# Changing a nanobody against a DUF2642 domain-containing protein

The binder covers a mostly strand-built face of the target, a DUF2642 domain-containing protein from a Verrucomicrobiota bacterium. The surface runs from Asp58 and Thr59 in a helix, along Ser61 to Pro64, and across the strand residues Arg68, Asn70, Phe72, Gly76, Phe78 and Leu80. All structures and effects on binding described here come from a prediction model, and none from an experiment.

Target sequence: MRGYKRFAINALIWCVRLDLNQHACSMIEDIKRLVKSNPFKSFSIHLASGEVVVTSADTISISPKGDRINVFTSDGNFHLINAVQITELEVA

Starting nanobody: QVQLQESGGGLVQAGGSLRLSCAASGYTVSGIHNGWYRQAPGKEREFVAAILESGSTKYADSVKGRFTISRDNAKNTVYLQMNSLKPEDTAVYYCAAYEPYYDGNPYWGQGTQVTVSS

Numbering is sequential along each chain, rather than by an antibody scheme. Every change is in the binder, and each trial is compared with the parent sequence, the best design up to that point.

Trial 1. E53V, in CDR2, ranks about the same as the parent sequence. Glu53 only grazes the target's Ser61, and valine makes no lasting contact, so the charge here seems to contribute little. The change is not kept.

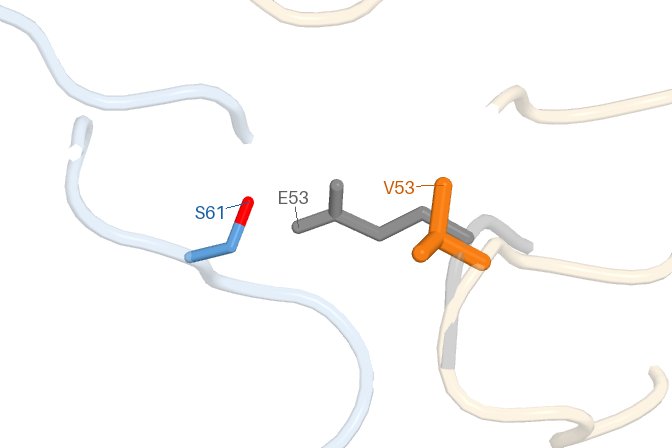
E53V near the target's Ser61, with the old side chain in gray, the new one in orange and target residues in blue. Only one of the repeated predictions is pictured each time, with dashes for its possible hydrogen bonds; some don't hold up in repeat predictions, and the text doesn't count them.

Trial 2. Y101I with G104R, both in CDR3, is predicted to weaken binding. Tyr101 lies against the target's Ser61 to Pro64, hydrogen bonds to Ser61 and the Ile62 backbone, and bonds to Arg68 through its own backbone. Gly104 merely brushes the target's Leu80. The variant cannot be placed with confidence; losing the ring is a plausible cause, though the added arginine may share the blame.

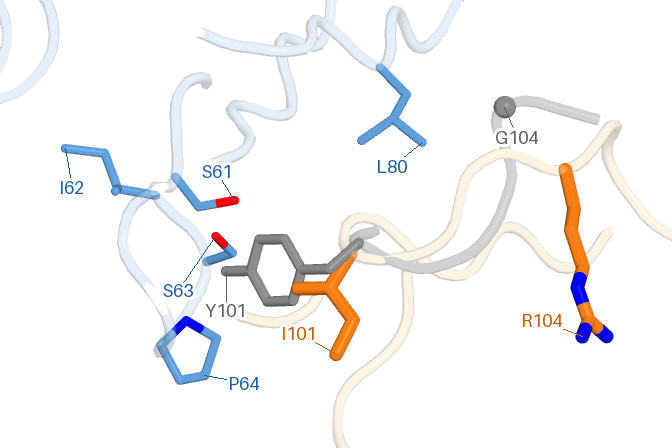
Y101I and G104R laid onto the parent's pose, with the target's Ser61 to Pro64 and Leu80.

Trial 3. With P100Y and Y101V, the nanobody is less likely to bind, by the model. Pro100 rests on the target's Asn70 and makes a backbone hydrogen bond to it. No reliable pose emerges, perhaps because the loop loses both a stiffening proline and the ring beside it.

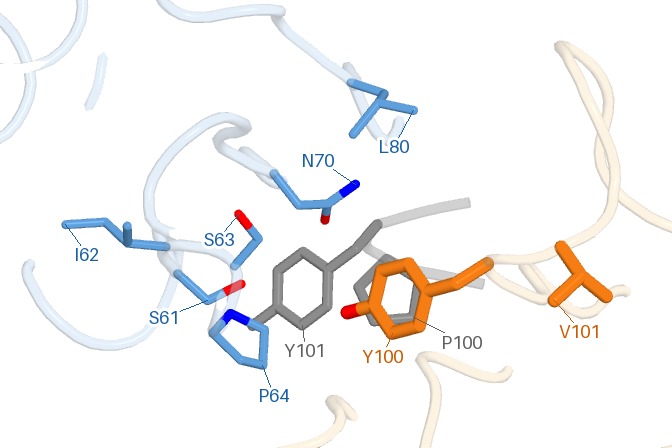
P100Y and Y101V laid onto the parent's pose, with the target's Ser61 to Pro64, Asn70 and Leu80.

Trial 4. L52R with P100I ranks far worse. Leu52, in CDR2, sits against the target's Phe72 and Phe78, a nonpolar spot that may suit a charged arginine poorly. The pose becomes uncertain, and the proline is also gone, so neither change can be singled out.

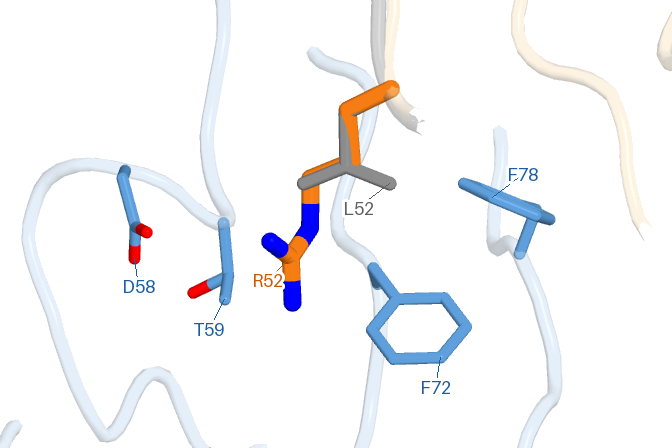
L52R laid onto the parent's pose, with the target's Asp58, Thr59, Phe72 and Phe78.

Trial 5. Y102F leaves predicted binding essentially unchanged. Either ring only skims the target's Arg68 and Leu80, suggesting that the hydroxyl does little at this CDR3 position. The parent sequence stays.

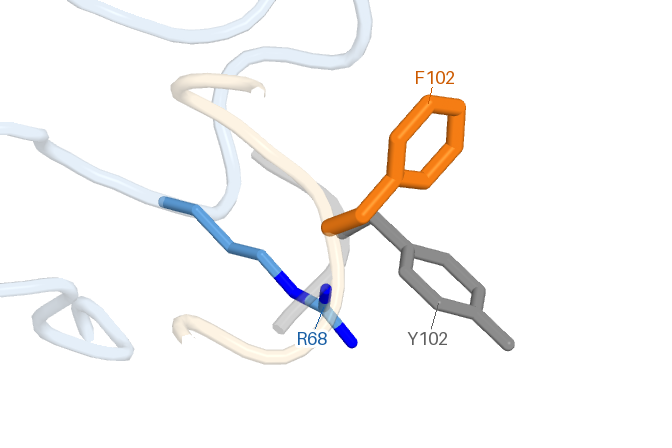
Y102F beside the target's Arg68.

Trial 6. H33Y and K58R together are predicted to weaken binding greatly. His33, in CDR1, hydrogen bonds to the target's Asn70 and touches Phe78, while Lys58, in CDR2, forms a salt bridge with the target's Asp58 and leans on Phe72. Arginine preserves the charge, but both replacements are larger and may crowd the interface. Without a trustworthy pose, that remains a guess.

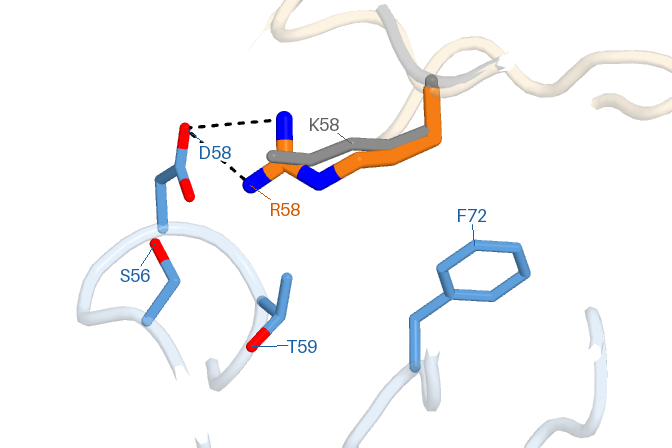
K58R with the target's Ser56, Asp58, Thr59 and Phe72.

Trial 7. Y98D plus P100E makes the nanobody much less likely to bind, by the model, and leaves its placement unresolved. Tyr98, in CDR3, lies against the target's Phe78. The pair trades this aromatic contact and the proline for two carboxylates, which are probably costly to bury there.

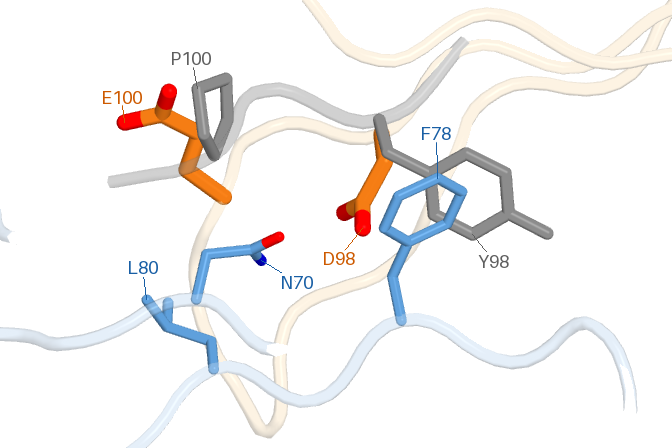
Y98D and P100E laid onto the parent's pose, with the target's Asn70, Phe78 and Leu80.

Trial 8. Y101A with D103S ranks worse, with no dependable pose. Asp103 has only a glancing contact with the target's Leu80, whereas alanine at 101 gives up a ring spanning four target residues. That loss is the likelier cause, although the two are not separated.

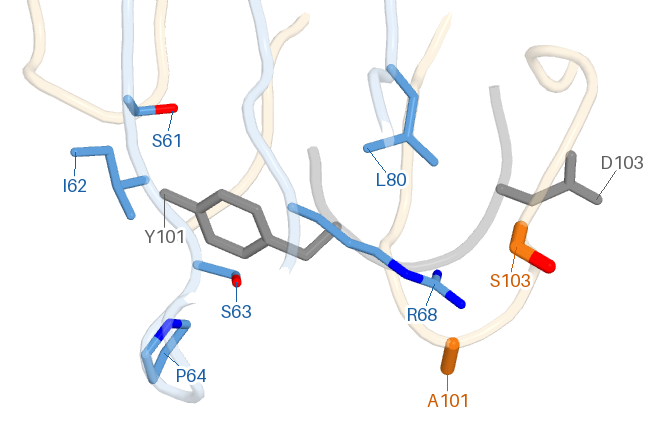
Y101A and D103S laid onto the parent's pose, with the target's Ser61 to Pro64, Arg68 and Leu80.

Trial 9. Y101V alone is predicted to weaken binding. This single change is enough to leave the pose in doubt. Valine is hydrophobic but short and branched, and presumably cannot cover the target's Ser61 to Pro64 as a flat ring does.

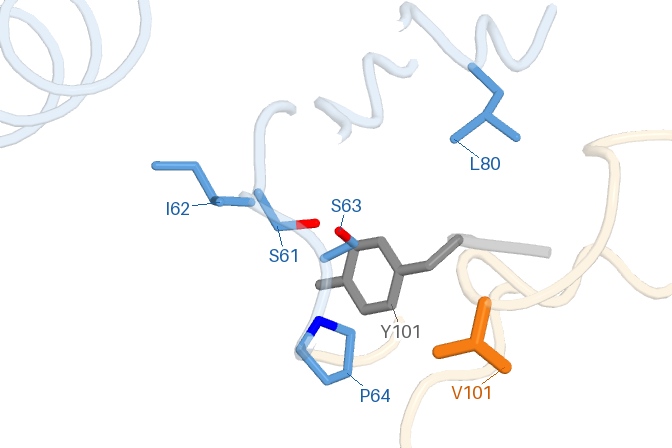
Y101V with the target's Ser61 to Pro64 and Leu80.

Trial 10. Y98F with N105S ranks better. Phe98 keeps the contact with the target's Phe78, neither residue at 105 holds a steady contact, and the binder's Tyr101 now also reaches the target's Asn70. A less polar ring may suit Phe78, but the credit belongs to the pair. Both changes enter the parent sequence.

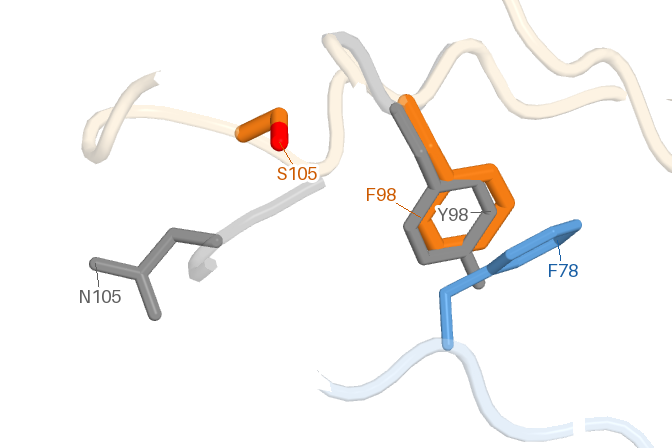
Y98F and N105S, with the target's Phe78.

Trial 11. Y102V makes the nanobody more likely to bind, by the model. Valine, like tyrosine, hardly meets the target's Arg68 and Leu80, but the neighbouring binder residue Asp103 gains a salt bridge with Arg68. Since phenylalanine here made no difference, smaller size may be what lets the loop settle. Val102 is carried forward.

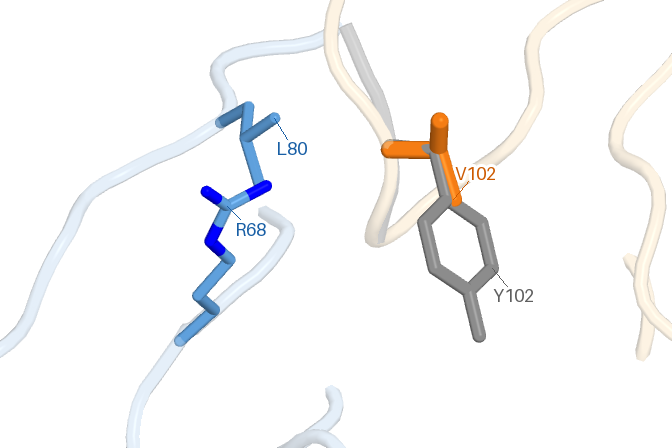
Y102V with the target's Arg68 and Leu80.

Trial 12. Y101N ranks far worse. The tyrosine it replaces covers the target's Ser61 to Pro64 and Asn70, and without it the model finds no convincing pose. Asparagine can form hydrogen bonds, so the missing property is probably a broad packing surface.

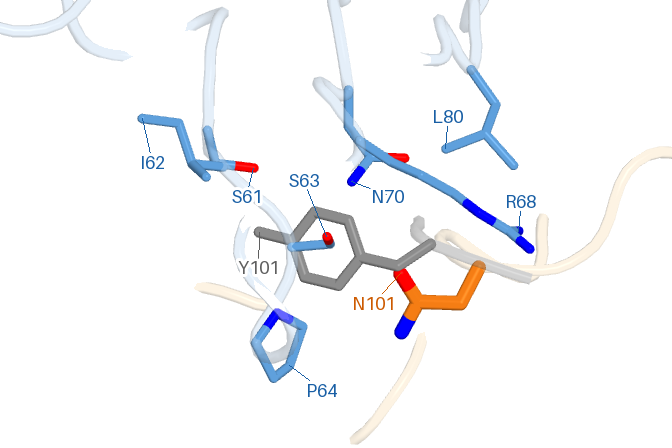
Y101N with the target's Ser61 to Pro64, Arg68, Asn70 and Leu80.

Trial 13. K58I with Y101F is predicted to strengthen binding. Ile58 gives up the salt bridge to the target's Asp58, keeps Phe72 and adds Ser74. Phe101 loses the hydrogen bonds to the target's Ser61 and Ile62, but now also packs against Arg68 and Ile69, with backbone hydrogen bonds to both Arg68 and Asn70. Nearby, the binder's His33 trades its bond to Asn70 for contact with Phe72, Phe47 shifts from Phe72 to Asp75, and Leu52 from Phe78 to Asp58. Wider packing seems to outweigh the lost polar contacts, though neither change is tested alone. Both join the parent sequence.

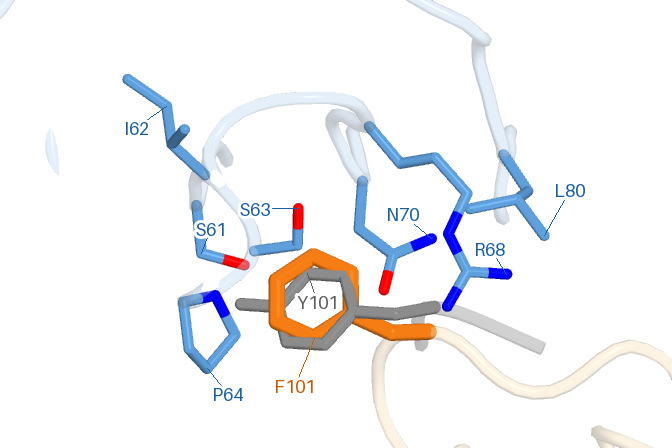
Y101F with the target's Ser61 to Pro64, Arg68, Asn70 and Leu80.

Trial 14. E99D, in CDR3, is predicted to weaken binding sharply. Both acids scarcely reach the target's Phe78, so direct contact does not explain the result. The binder's Pro100 regains a backbone hydrogen bond to the target's Asn70, but Phe101 loses contact with Ile62 and Ser63 and its backbone bond to Arg68. The shorter side chain may reshape the loop that holds the ring.

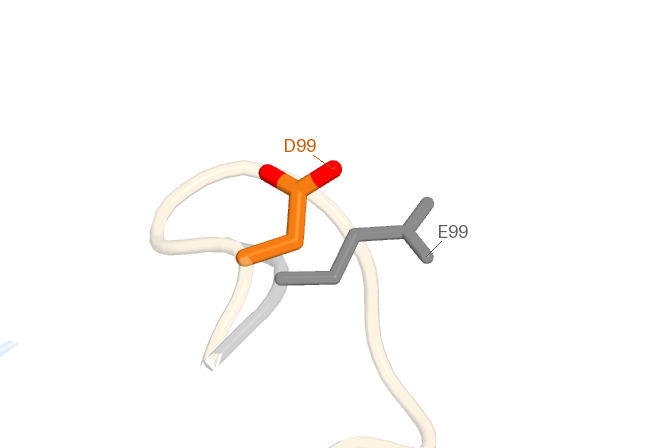
E99D, with no target residue close enough to be drawn.

Trial 15. I58W with V102Y ranks far worse. Trp58 stays on the target's Phe72 but exchanges Ser74 for Ser56 and Thr59, while Tyr102 just brushes Leu80. The binder's His33, Phe47 and Leu52 regain contacts they lost in trial 13, and its Ser54 loses a hydrogen bond to the target's Asp58. Tryptophan may push CDR2 out of place, but the pair also undoes the favorable change of trial 11.

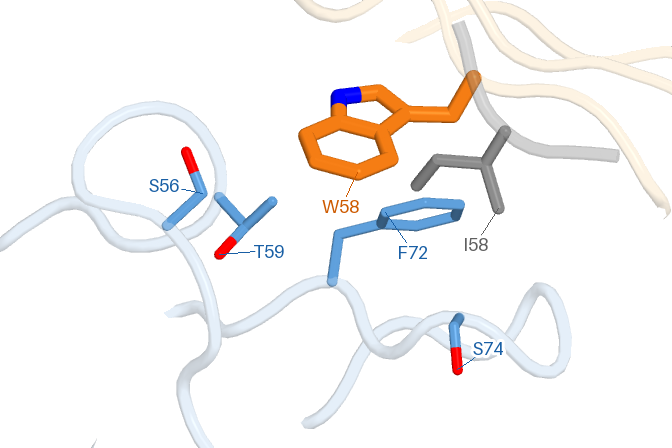
I58W with the target's Ser56, Thr59, Phe72 and Ser74.

Trial 16. By the model, S54R with F101N is much less likely to bind. Ser54, in CDR2, hydrogen bonds to the target's Asp58, whereas arginine only grazes Ala57 and Asp58 and forms no salt bridge despite the opposite charge. Asn101 touches the target's Ser63 and hydrogen bonds to Asn70, a fraction of what the ring covers. Trial 12 suggests that the asparagine could account for much of the loss.

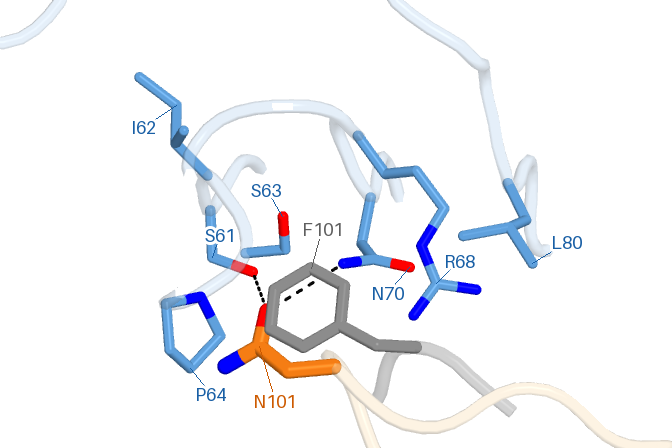
F101N with the target's Ser61 to Pro64, Arg68, Asn70 and Leu80.

Trial 17. I58W with P100H ranks far worse. Trp58 keeps the target's Phe72 and Ser74 and adds Thr59, while His100 replaces proline's light contact with Asn70 and Phe78 by a hydrogen bond to Ser61. These added contacts do not explain the drop; excess bulk or a looser CDR3 might.

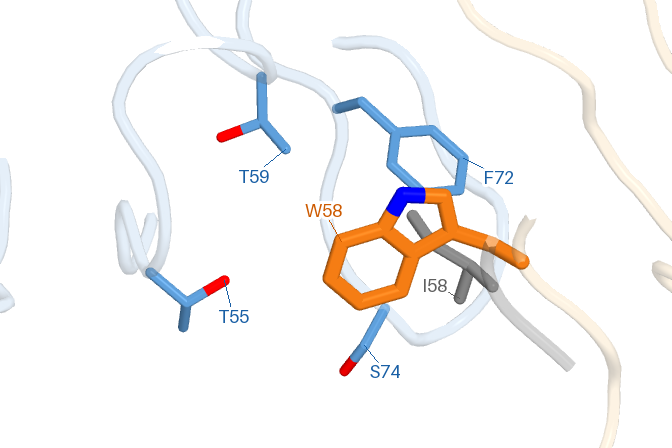
I58W with the target's Thr55, Thr59, Phe72 and Ser74.

The best design is the one from trial 13, carrying K58I, Y98F, Y101F, Y102V and N105S. It ranks far better than the starting nanobody, and its interface is predicted with confidence.

Final nanobody: QVQLQESGGGLVQAGGSLRLSCAASGYTVSGIHNGWYRQAPGKEREFVAAILESGSTIYADSVKGRFTISRDNAKNTVYLQMNSLKPEDTAVYYCAAFEPFVDGSPYWGQGTQVTVSS

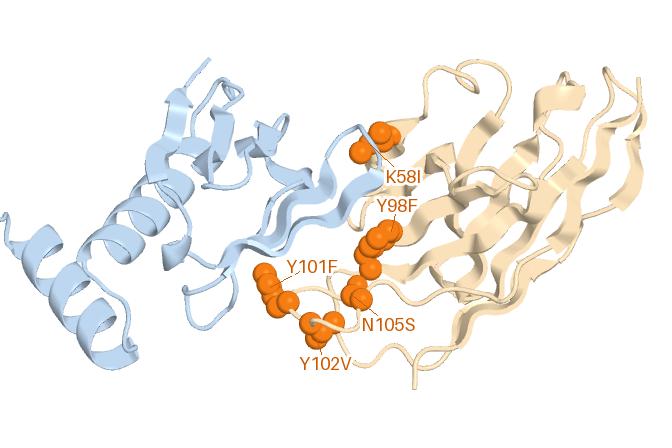
The final complex, with the target in pale blue, the binder in pale orange and side chains that differ from the start as orange spheres.

The predictions favor an aromatic ring at binder position 101, lying across the target's Ser61 to Pro64 and Arg68 to Asn70, with its backbone hydrogen bonded to Arg68 and Asn70. They also favor a largely nonpolar cover for the target's Phe72 and Phe78, supplied by His33, Ala50, Leu52, Ile58 and Phe98. Around that core, the binder's Ser54 and Ser56 hydrogen bond to the target's Asp58, and the framework residues Tyr37 and Phe47 meet its Gly76. In CDR3, the model prefers glutamate to aspartate at 99 and valine to a ring at 102.

The clearest things to avoid are a small or aliphatic side chain at 101 and shortening Glu99. Variants that replace Pro100, put tryptophan at 58, or bring charge to 52 or 98 also rank worse, though always alongside a second change, so those warnings are less certain.